Predicted effects of point mutations in a helical minibinder against a bacterial pyridoxamine 5'-phosphate oxidase family protein

The target was a bacterial protein of the pyridoxamine 5'-phosphate oxidase family, and the binder was a 68-residue helical minibinder. All structures and binding effects described here were computed, not measured.

Target sequence: MDNNYFERGKQVLEENFGHMVEMCLASTANNNLSIRDLHAVYIDGKVYVLSRNGNKLMHDIAICPNVALCHGPHSMLGTARSIGHPAEPQNALIRKRLKREFSLDYDEYVDESNPDMRIVEITLTHAETYTRYHHYDIDFVAQTTVRDHTQPAFIYR

Starting binder sequence: MSKDKKEFKKYVKEQKKKIKELRERLEEDDISGEESREIRRKLARISDKINDMEPPDLFQEFVRKKRA

Computed backbone of the complex, before any changes:
Amino acid sequence: MDNNYFERGKQVLEENFGHMVEMCLASTANNNLSIRDLHAVYIDGKVYVLSRNGNKLMHDIAICPNVALCHGPHSMLGTARSIGHPAEPQNALIRKRLKREFSLDYDEYVDESNPDMRIVEITLTHAETYTRYHHYDIDFVAQTTVRDHTQPAFIYR
Amino acid sequence: MSKDKKEFKKYVKEQKKKIKELRERLEEDDISGEESREIRRKLARISDKINDMEPPDLFQEFVRKKRA
């Protein structure tokens, strides 16, 4: 019996975040923290967000790539890097997926004629996510996952 | 095997087939973002029962709903 729930944990992340979700993203540089809401999509161990060259997030990740994200009780940790402008040829596949999942929000918030548009790719190292019945603690580096029968953060009182 | 257990096994098989079909739909080129979101919501609901509930608890829920 295999008690490692890594494949199931990844499936749960896809169920919860494989479409566009607004997530809070924290970044850091020079012992300072910065945080903002972003539209995010989880794809196969990575999270993708759109940003603009020159903003605080882009400055932070150039110095320290470590980021954290949350949505309700769900959390993710990873390392971020710019993969360039959405229109660059190497980004054709991810751009197609982002346009699909962001739908009308992509057209409303993303101006591809702006040369400062950037896709940020976040390679996850850790995540915590939930189904109705279980908490999943996912370690992407070790490829291990612990499943618990825990009352979720849903009942904080 | 009792009649309820045979029916339950058939129900589980049908739900797993539905999960597979929904995941296959997510890979199709013509899917919209709205449909992608709806499919993932459906997957989460089915998966909560089929992949996350303990089988005896799911069986009892199955029998209870039949009698309602």

In the starting model, the binder's first two helices and the loops that follow them carried the interface. Helix 2 supplied most of the contacts. Near its beginning, S36 hydrogen-bonded to target E101 and R37 lay against target H19. Further along, R40 formed a salt bridge with target E101 and hydrogen bonds to the backbone of target E14 and G18, but it also sat near the like-charged target residues R97 and R100. Towards the end of the helix, S47 hydrogen-bonded to target R8 and E15, while D52 paired with target R8 and hydrogen-bonded to target T131, H134 and Y136. On helix 1, R23 formed a salt bridge with target E15. In the loops, D29 paired with target K96, I31 rested on target R100, and E54 paired with target R147. Each mutant below was compared with the current lead, which at the outset was this starting design.

1. In our computational screen, the double mutation N51Y/M53E was predicted to leave binding about unchanged, so the starting design remained the current lead. N51, near the end of helix 2, had lain against target R8, and Y51 did the same. M53, in the following loop, had touched target Y133; E53 kept that contact and added a hydrogen bond to the same residue. The salt bridge between binder E54 and target R147 was lost. The new hydrogen bond may have offset that loss, although the two mutations were not separated here.

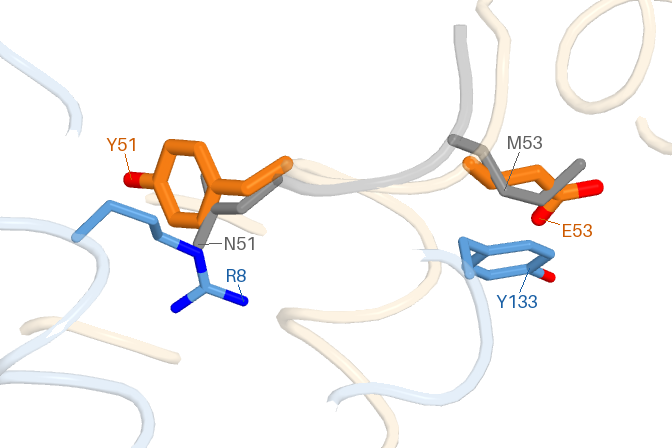
Close-up of N51Y/M53E, with the old side chains in gray, the new ones in orange and target residues R8 and Y133 in blue. Throughout, dashed lines are the polar contacts of just the one model drawn; some don't hold up in repeat predictions, and the text doesn't count them.

2. The R40Y mutant was predicted to show far stronger binding than the current lead, and it became the new lead. R40, in the middle of helix 2, had paired with target E101 while lying close to the positive charges of target R97 and R100. Y40 gave up that salt bridge, but it lay against target E14, E15, G18 and H19 and hydrogen-bonded to target R97. A likely reason is that an uncharged aromatic side chain kept broad contact here without placing a positive charge beside two arginines.

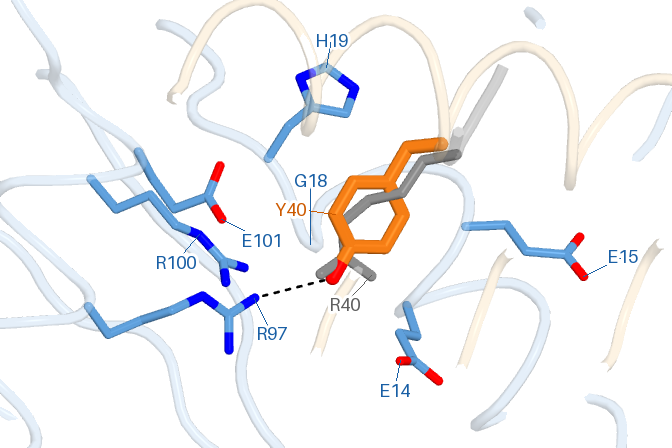
Close-up of R40Y, with target residues E14, E15, G18, H19, R97, R100 and E101 drawn.

3. For binding to the target, S36K was predicted to be strongly detrimental, and the R40Y design was retained. S36, near the start of helix 2, had hydrogen-bonded to target E101. The lysine mutant could not be placed reliably on the target, so its contacts cannot be described. Lysine might have been expected to pair with E101, but it is also much larger than serine and would bring positive charge near target R100, which may have been the problem.

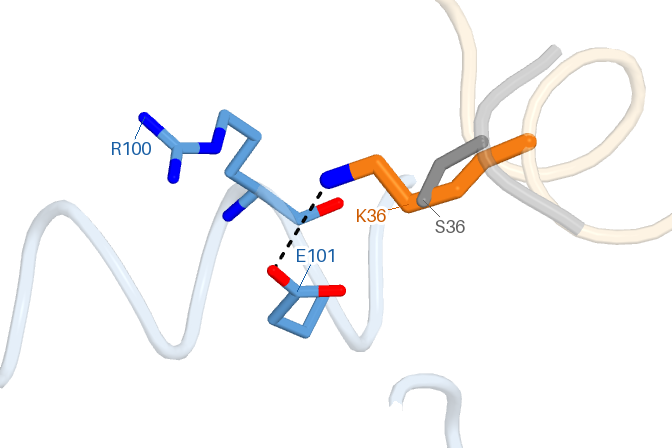
Close-up of S36K, with target residues R100 and E101 drawn.

4. In our computational screen, P56D was predicted to strengthen binding, and the mutation was carried into the current lead. Position 56, at helix 3, made no lasting contact with the target as either proline or aspartate. The only recorded gain was elsewhere, where binder R23 came to rest against target Q11. The contacts therefore do not explain the predicted improvement directly.

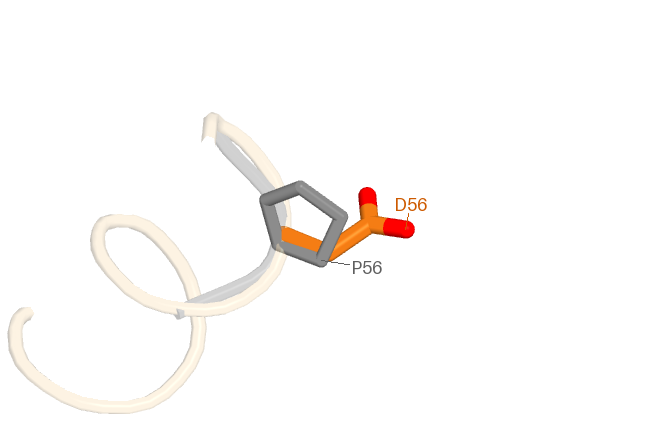
Close-up of P56D, where no target residue is close enough to be drawn.

5. The Y40R mutant, which restored the original arginine in the context of the current lead, was predicted to show far weaker binding, and Y40 was kept. R40 regained its salt bridge with target E101 and a hydrogen bond to the backbone of target G18, but it again lay near target R97 and R100. Contact with target E14 and E15 was lost, as were the hydrogen bonds from binder S47 to target R8 and from binder D52 to target H134. As with R40Y, the result suggests that the salt bridge did not compensate for crowding like charges together.

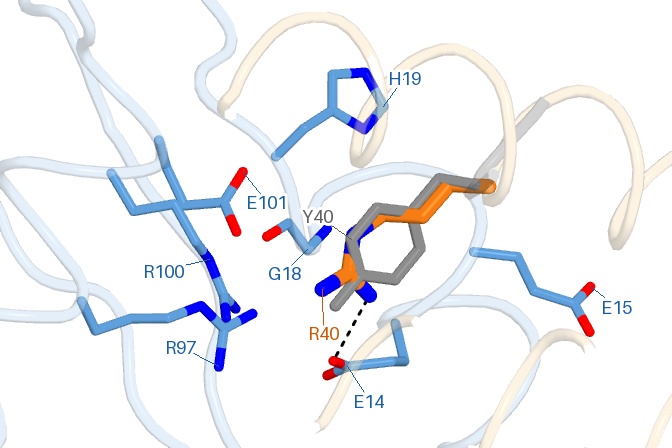
Close-up of Y40R, with target residues E14, E15, G18, H19, R97, R100 and E101 drawn.

6. For binding to the target, the double mutation G33Q/R37L was predicted to be strongly detrimental, and the current lead was unchanged. Both positions lie in the first part of helix 2. G33 had made only marginal contact with target R100, and R37 had lain against target H19. The mutant had no dependable placement on the target, so neither new side chain could be assigned contacts. Glutamine is far bulkier than glycine, and leucine lacks arginine's charge, but this mutant alone does not show which change mattered.

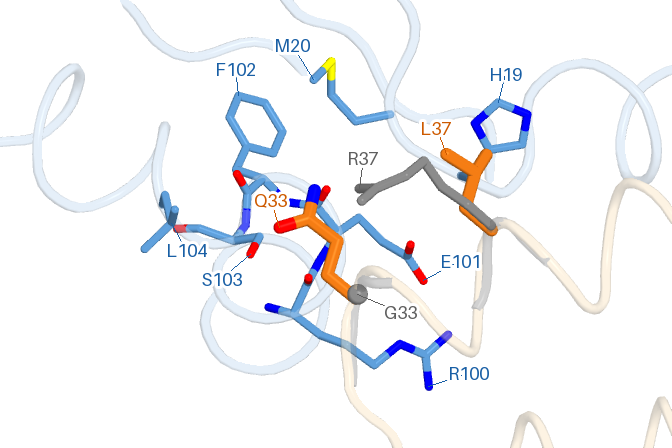
Close-up of R37L/G33Q, with the variant laid onto the earlier design's pose and target residues H19, M20, R100, E101, F102, S103 and L104 drawn.

7. In our computational screen, F59Y was predicted to leave binding about unchanged, and F59 was retained. This helix 3 residue made no lasting target contact as phenylalanine, and the tyrosine made none either. The added hydroxyl group had no evident partner on the target, which is consistent with the small effect.

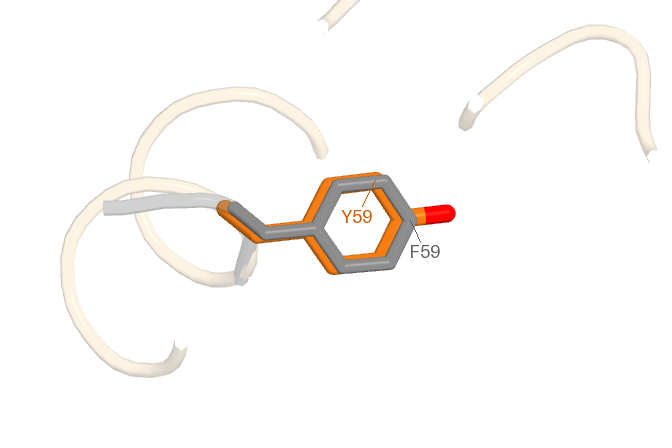
Close-up of F59Y, where no target residue is close enough to be drawn.

8. The E54L mutant was predicted to show far weaker binding than the current lead, so E54 was kept. E54 lies in the loop after helix 2; it had paired with target R147 in the starting design but had no lasting contact in the current lead. With leucine, the binder settled in a different pose, in which the backbone of L54 hydrogen-bonded to target K96. The loss of an acidic side chain may have contributed, but the contacts do not establish why the pose shifted.

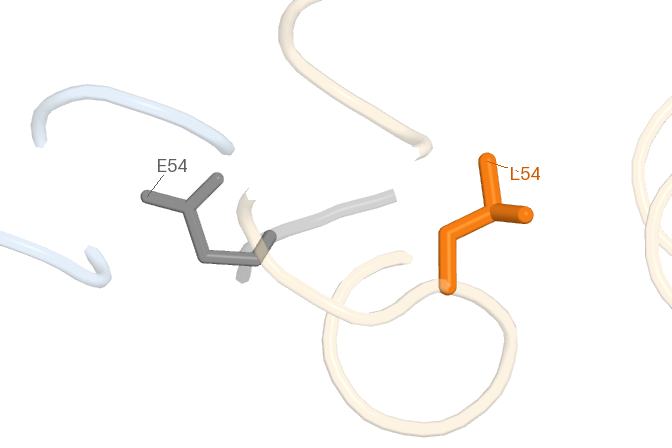
Close-up of E54L, with the old binder laid onto the new pose and no target residue close enough to be drawn.

9. For binding to the target, the double mutation I31V/N51Y was predicted to be beneficial, and both changes entered the current lead. V31, in the loop between helices 1 and 2, still rested on target R100, as isoleucine had. Y51 still lay against target R8, as asparagine had. Binder R23 lost its contact with target Q11. The larger aromatic surface at position 51 may have helped cover R8, but the mutations were made together and their shares cannot be divided.

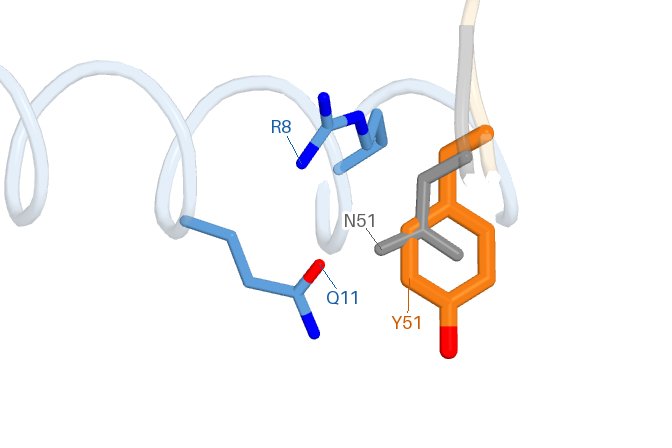
Close-up of N51Y, with target residues R8 and Q11 drawn.

10. In our computational screen, the double mutation D4E/F59Y was predicted to leave binding about unchanged, and neither change was adopted. Position 4 lies near the start of helix 1 and position 59 in helix 3. Neither touched the target lastingly before or after mutation. D4E also preserved the negative charge, so little change at the interface would be expected.

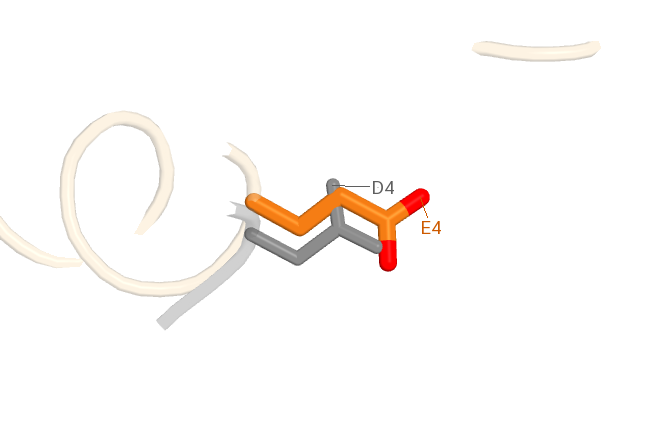
Close-up of D4E, where no target residue is close enough to be drawn.

11. The E54L mutant, now tested in the lead carrying V31 and Y51, was again predicted to show far weaker binding, and E54 was retained. In this lead, E54 made only slight contact with target H149. The leucine mutant could not be placed with confidence. Replacing an acidic side chain with a greasy one may suit this loop poorly, although so slight a contact does not account for so large a predicted loss.

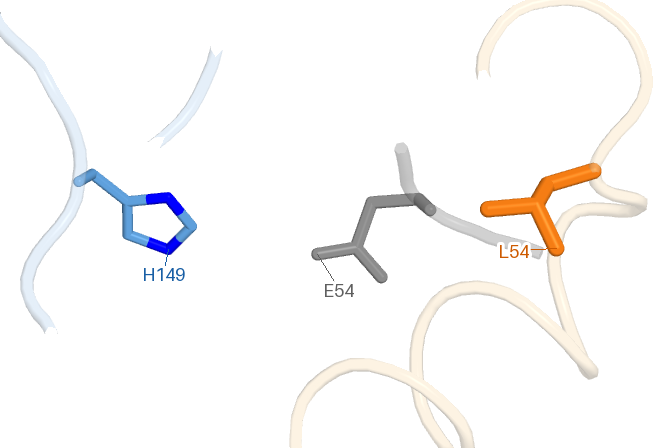
Close-up of E54L, with the variant laid onto the earlier design's pose and target residue H149 drawn.

12. For binding to the target, R37K was predicted to be roughly neutral, and R37 was kept. The lysine lay against target H19, as the helix 2 arginine had, and binder S36 gained contact with target R100. Because lysine is also long and positively charged, it probably served as a near substitute.

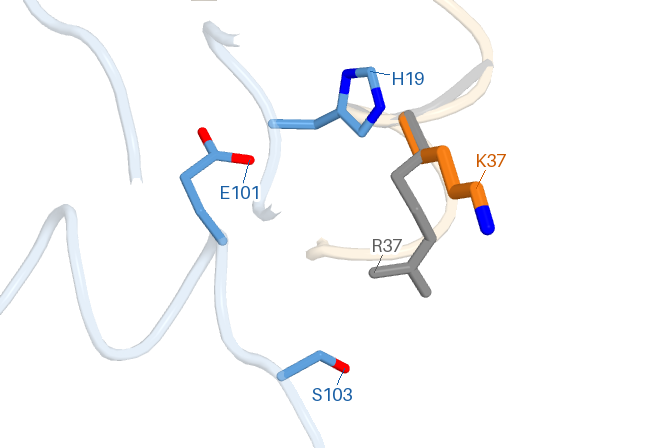
Close-up of R37K, with target residues H19, E101 and S103 drawn.

13. In our computational screen, K9L was predicted to leave binding about unchanged, and the current lead stood. Position 9, in helix 1, had no lasting contact with the target as lysine or leucine. Binder S36 again gained contact with target R100, without a predicted benefit. The exchange of a charged side chain for a greasy one probably mattered little because it took place away from the target.

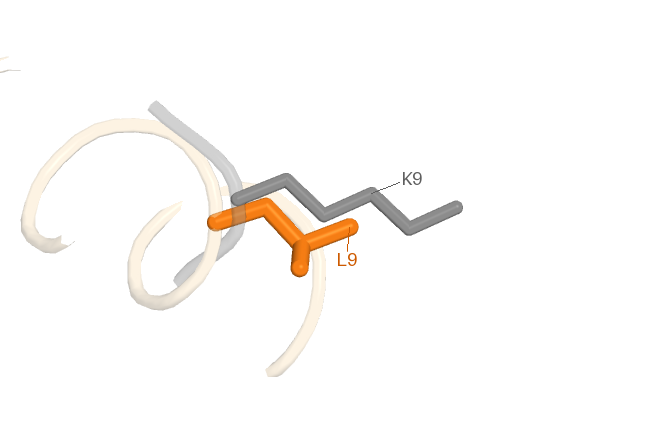
Close-up of K9L, where no target residue is close enough to be drawn.

14. The S47R mutant was predicted to show weaker binding than the current lead, and S47 was retained. In the second half of helix 2, S47 had hydrogen-bonded to target R8 and E15. R47 formed a salt bridge with target E15, hydrogen-bonded to target N16 and touched target T131. Meanwhile, binder D52 lost its salt bridge with target R8 and its packing against target H134, though it gained hydrogen bonds to the backbone of target R132 and Y133. A large, positive side chain near R8 may have disturbed this neighborhood more than its new contacts repaid.

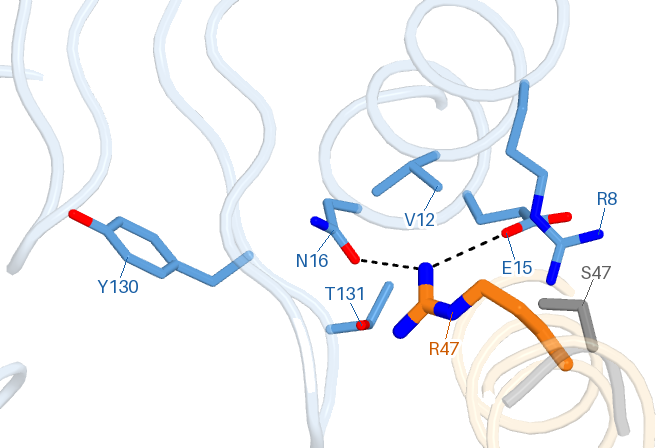
Close-up of S47R, with target residues R8, V12, E15, N16, Y130 and T131 drawn.

15. For binding to the target, R37Y was predicted to be roughly neutral, and the current lead was not replaced. Y37 lay against target H19, as R37 had. Elsewhere, binder R23 touched target Q11 but came near the like charge of target R8, and binder S36 met target R100. The shared contact with H19 may explain why an aromatic side chain was tolerated in place of a charged one.

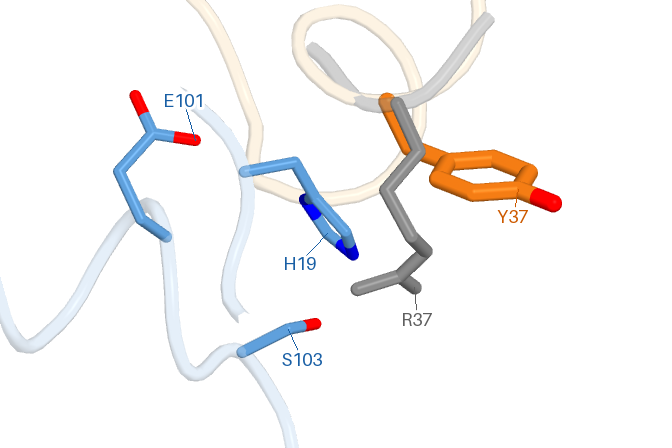
Close-up of R37Y, with target residues H19, E101 and S103 drawn.

16. In our computational screen, the double mutation R37K/E54L was predicted to weaken binding greatly, and neither change was carried forward. Before mutation, R37 lay against target H19 and E54 only grazed target H149. No reliable placement was obtained for the double mutant. Since R37K alone was predicted to be about neutral and E54L alone strongly unfavorable in this same lead, the loss most likely came from E54L.

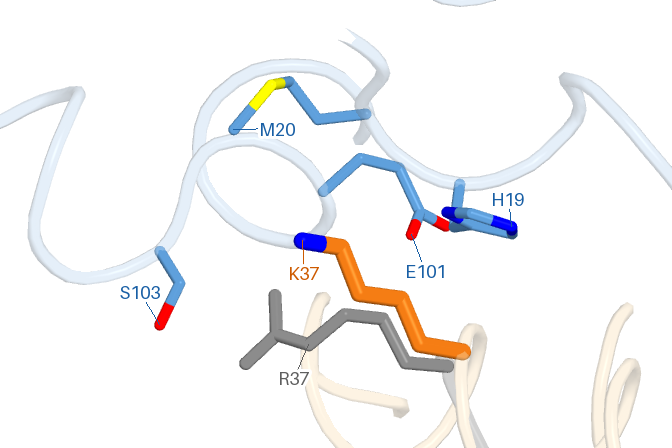
Close-up of R37K, with the variant laid onto the earlier design's pose and target residues H19, M20, E101 and S103 drawn.

17. The F59Y mutant, tested alone in the current lead, was predicted to show binding on par with that lead, which was kept. Both the phenylalanine and the tyrosine in helix 3 lacked lasting contact with the target. The distance from the interface again offers a simple reason for the small effect.

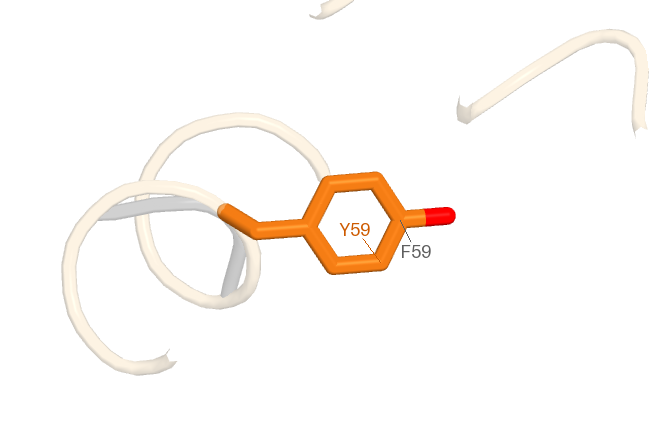
Close-up of F59Y, where no target residue is close enough to be drawn.

18. For binding to the target, D52Q was predicted to be strongly detrimental, and D52 was retained. At the end of helix 2, D52 had formed a salt bridge with target R8, hydrogen bonds to target T131, H134 and Y136, and further contact with target Y133. The glutamine mutant could not be placed reliably. Glutamine is polar but uncharged, so it could not replace the salt bridge with R8, which probably contributed to the loss.

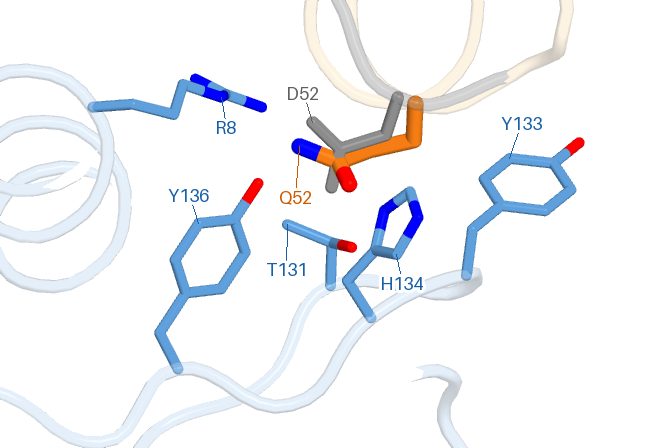
Close-up of D52Q, with the variant laid onto the earlier design's pose and target residues R8, T131, Y133, H134 and Y136 drawn.

The best design overall was the lead established by I31V/N51Y, which also carried R40Y and P56D. Its predicted binding was far stronger than that of the starting design, and its modelled interface was well defined.

Final binder sequence: MSKDKKEFKKYVKEQKKKIKELRERLEEDDVSGEESREIYRKLARISDKIYDMEPDDLFQEFVRKKRA

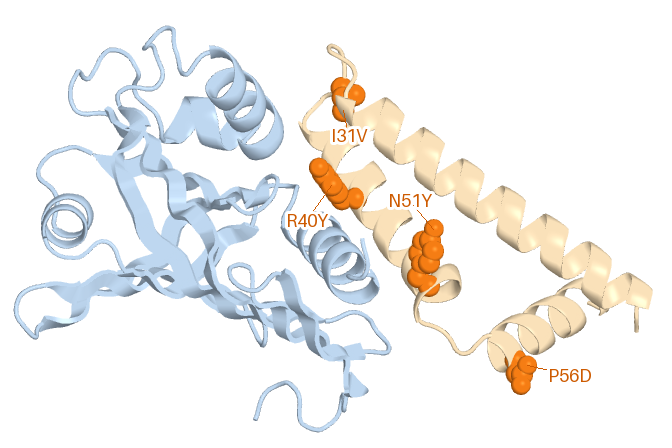
The whole final complex, with the target in pale blue, the binder in pale orange and the side chains that differ from the start shown as orange spheres.

Taken together, the predictions favor a binder whose second helix presents different chemistry along its length. At position 40, they favor an uncharged aromatic side chain: tyrosine lay across target E14, E15, G18 and H19 and hydrogen-bonded to target R97, whereas arginine was predicted to fare far worse in both comparisons despite its salt bridge with target E101. At position 52, they favor a negatively charged aspartate facing target R8 and the polar groups of T131, H134 and Y136; uncharged glutamine was predicted to be a poor substitute.

Two serines of helix 2 also appear worth keeping. A small, polar residue at position 36 was predicted to suit target E101 better than lysine did, and one at position 47 to suit target R8 and E15 better than arginine did. Position 37 was more permissive: arginine, lysine and tyrosine all lay against target H19 with similar predicted binding. Leucine there was tested only alongside G33Q, so its own effect remains open.

At position 51, tyrosine against target R8 is a reasonable choice, but its benefit is uncertain: it appeared in one pair predicted to be roughly neutral and one predicted to be favorable. The share owed to valine at position 31 is equally unresolved. At position 54, the predictions favor glutamate and advise against leucine, though the contacts do not fully explain why. Aspartate at position 56 was also favored without a direct contact to account for it. Positions 4, 9 and 59 lay away from the target, and the changes tried there had little predicted effect.

The main cautions the predictions support are to avoid adding positive charge near target R8, R97 and R100 merely to reach a nearby glutamate, and to avoid giving up the acidic group that pairs with target R8.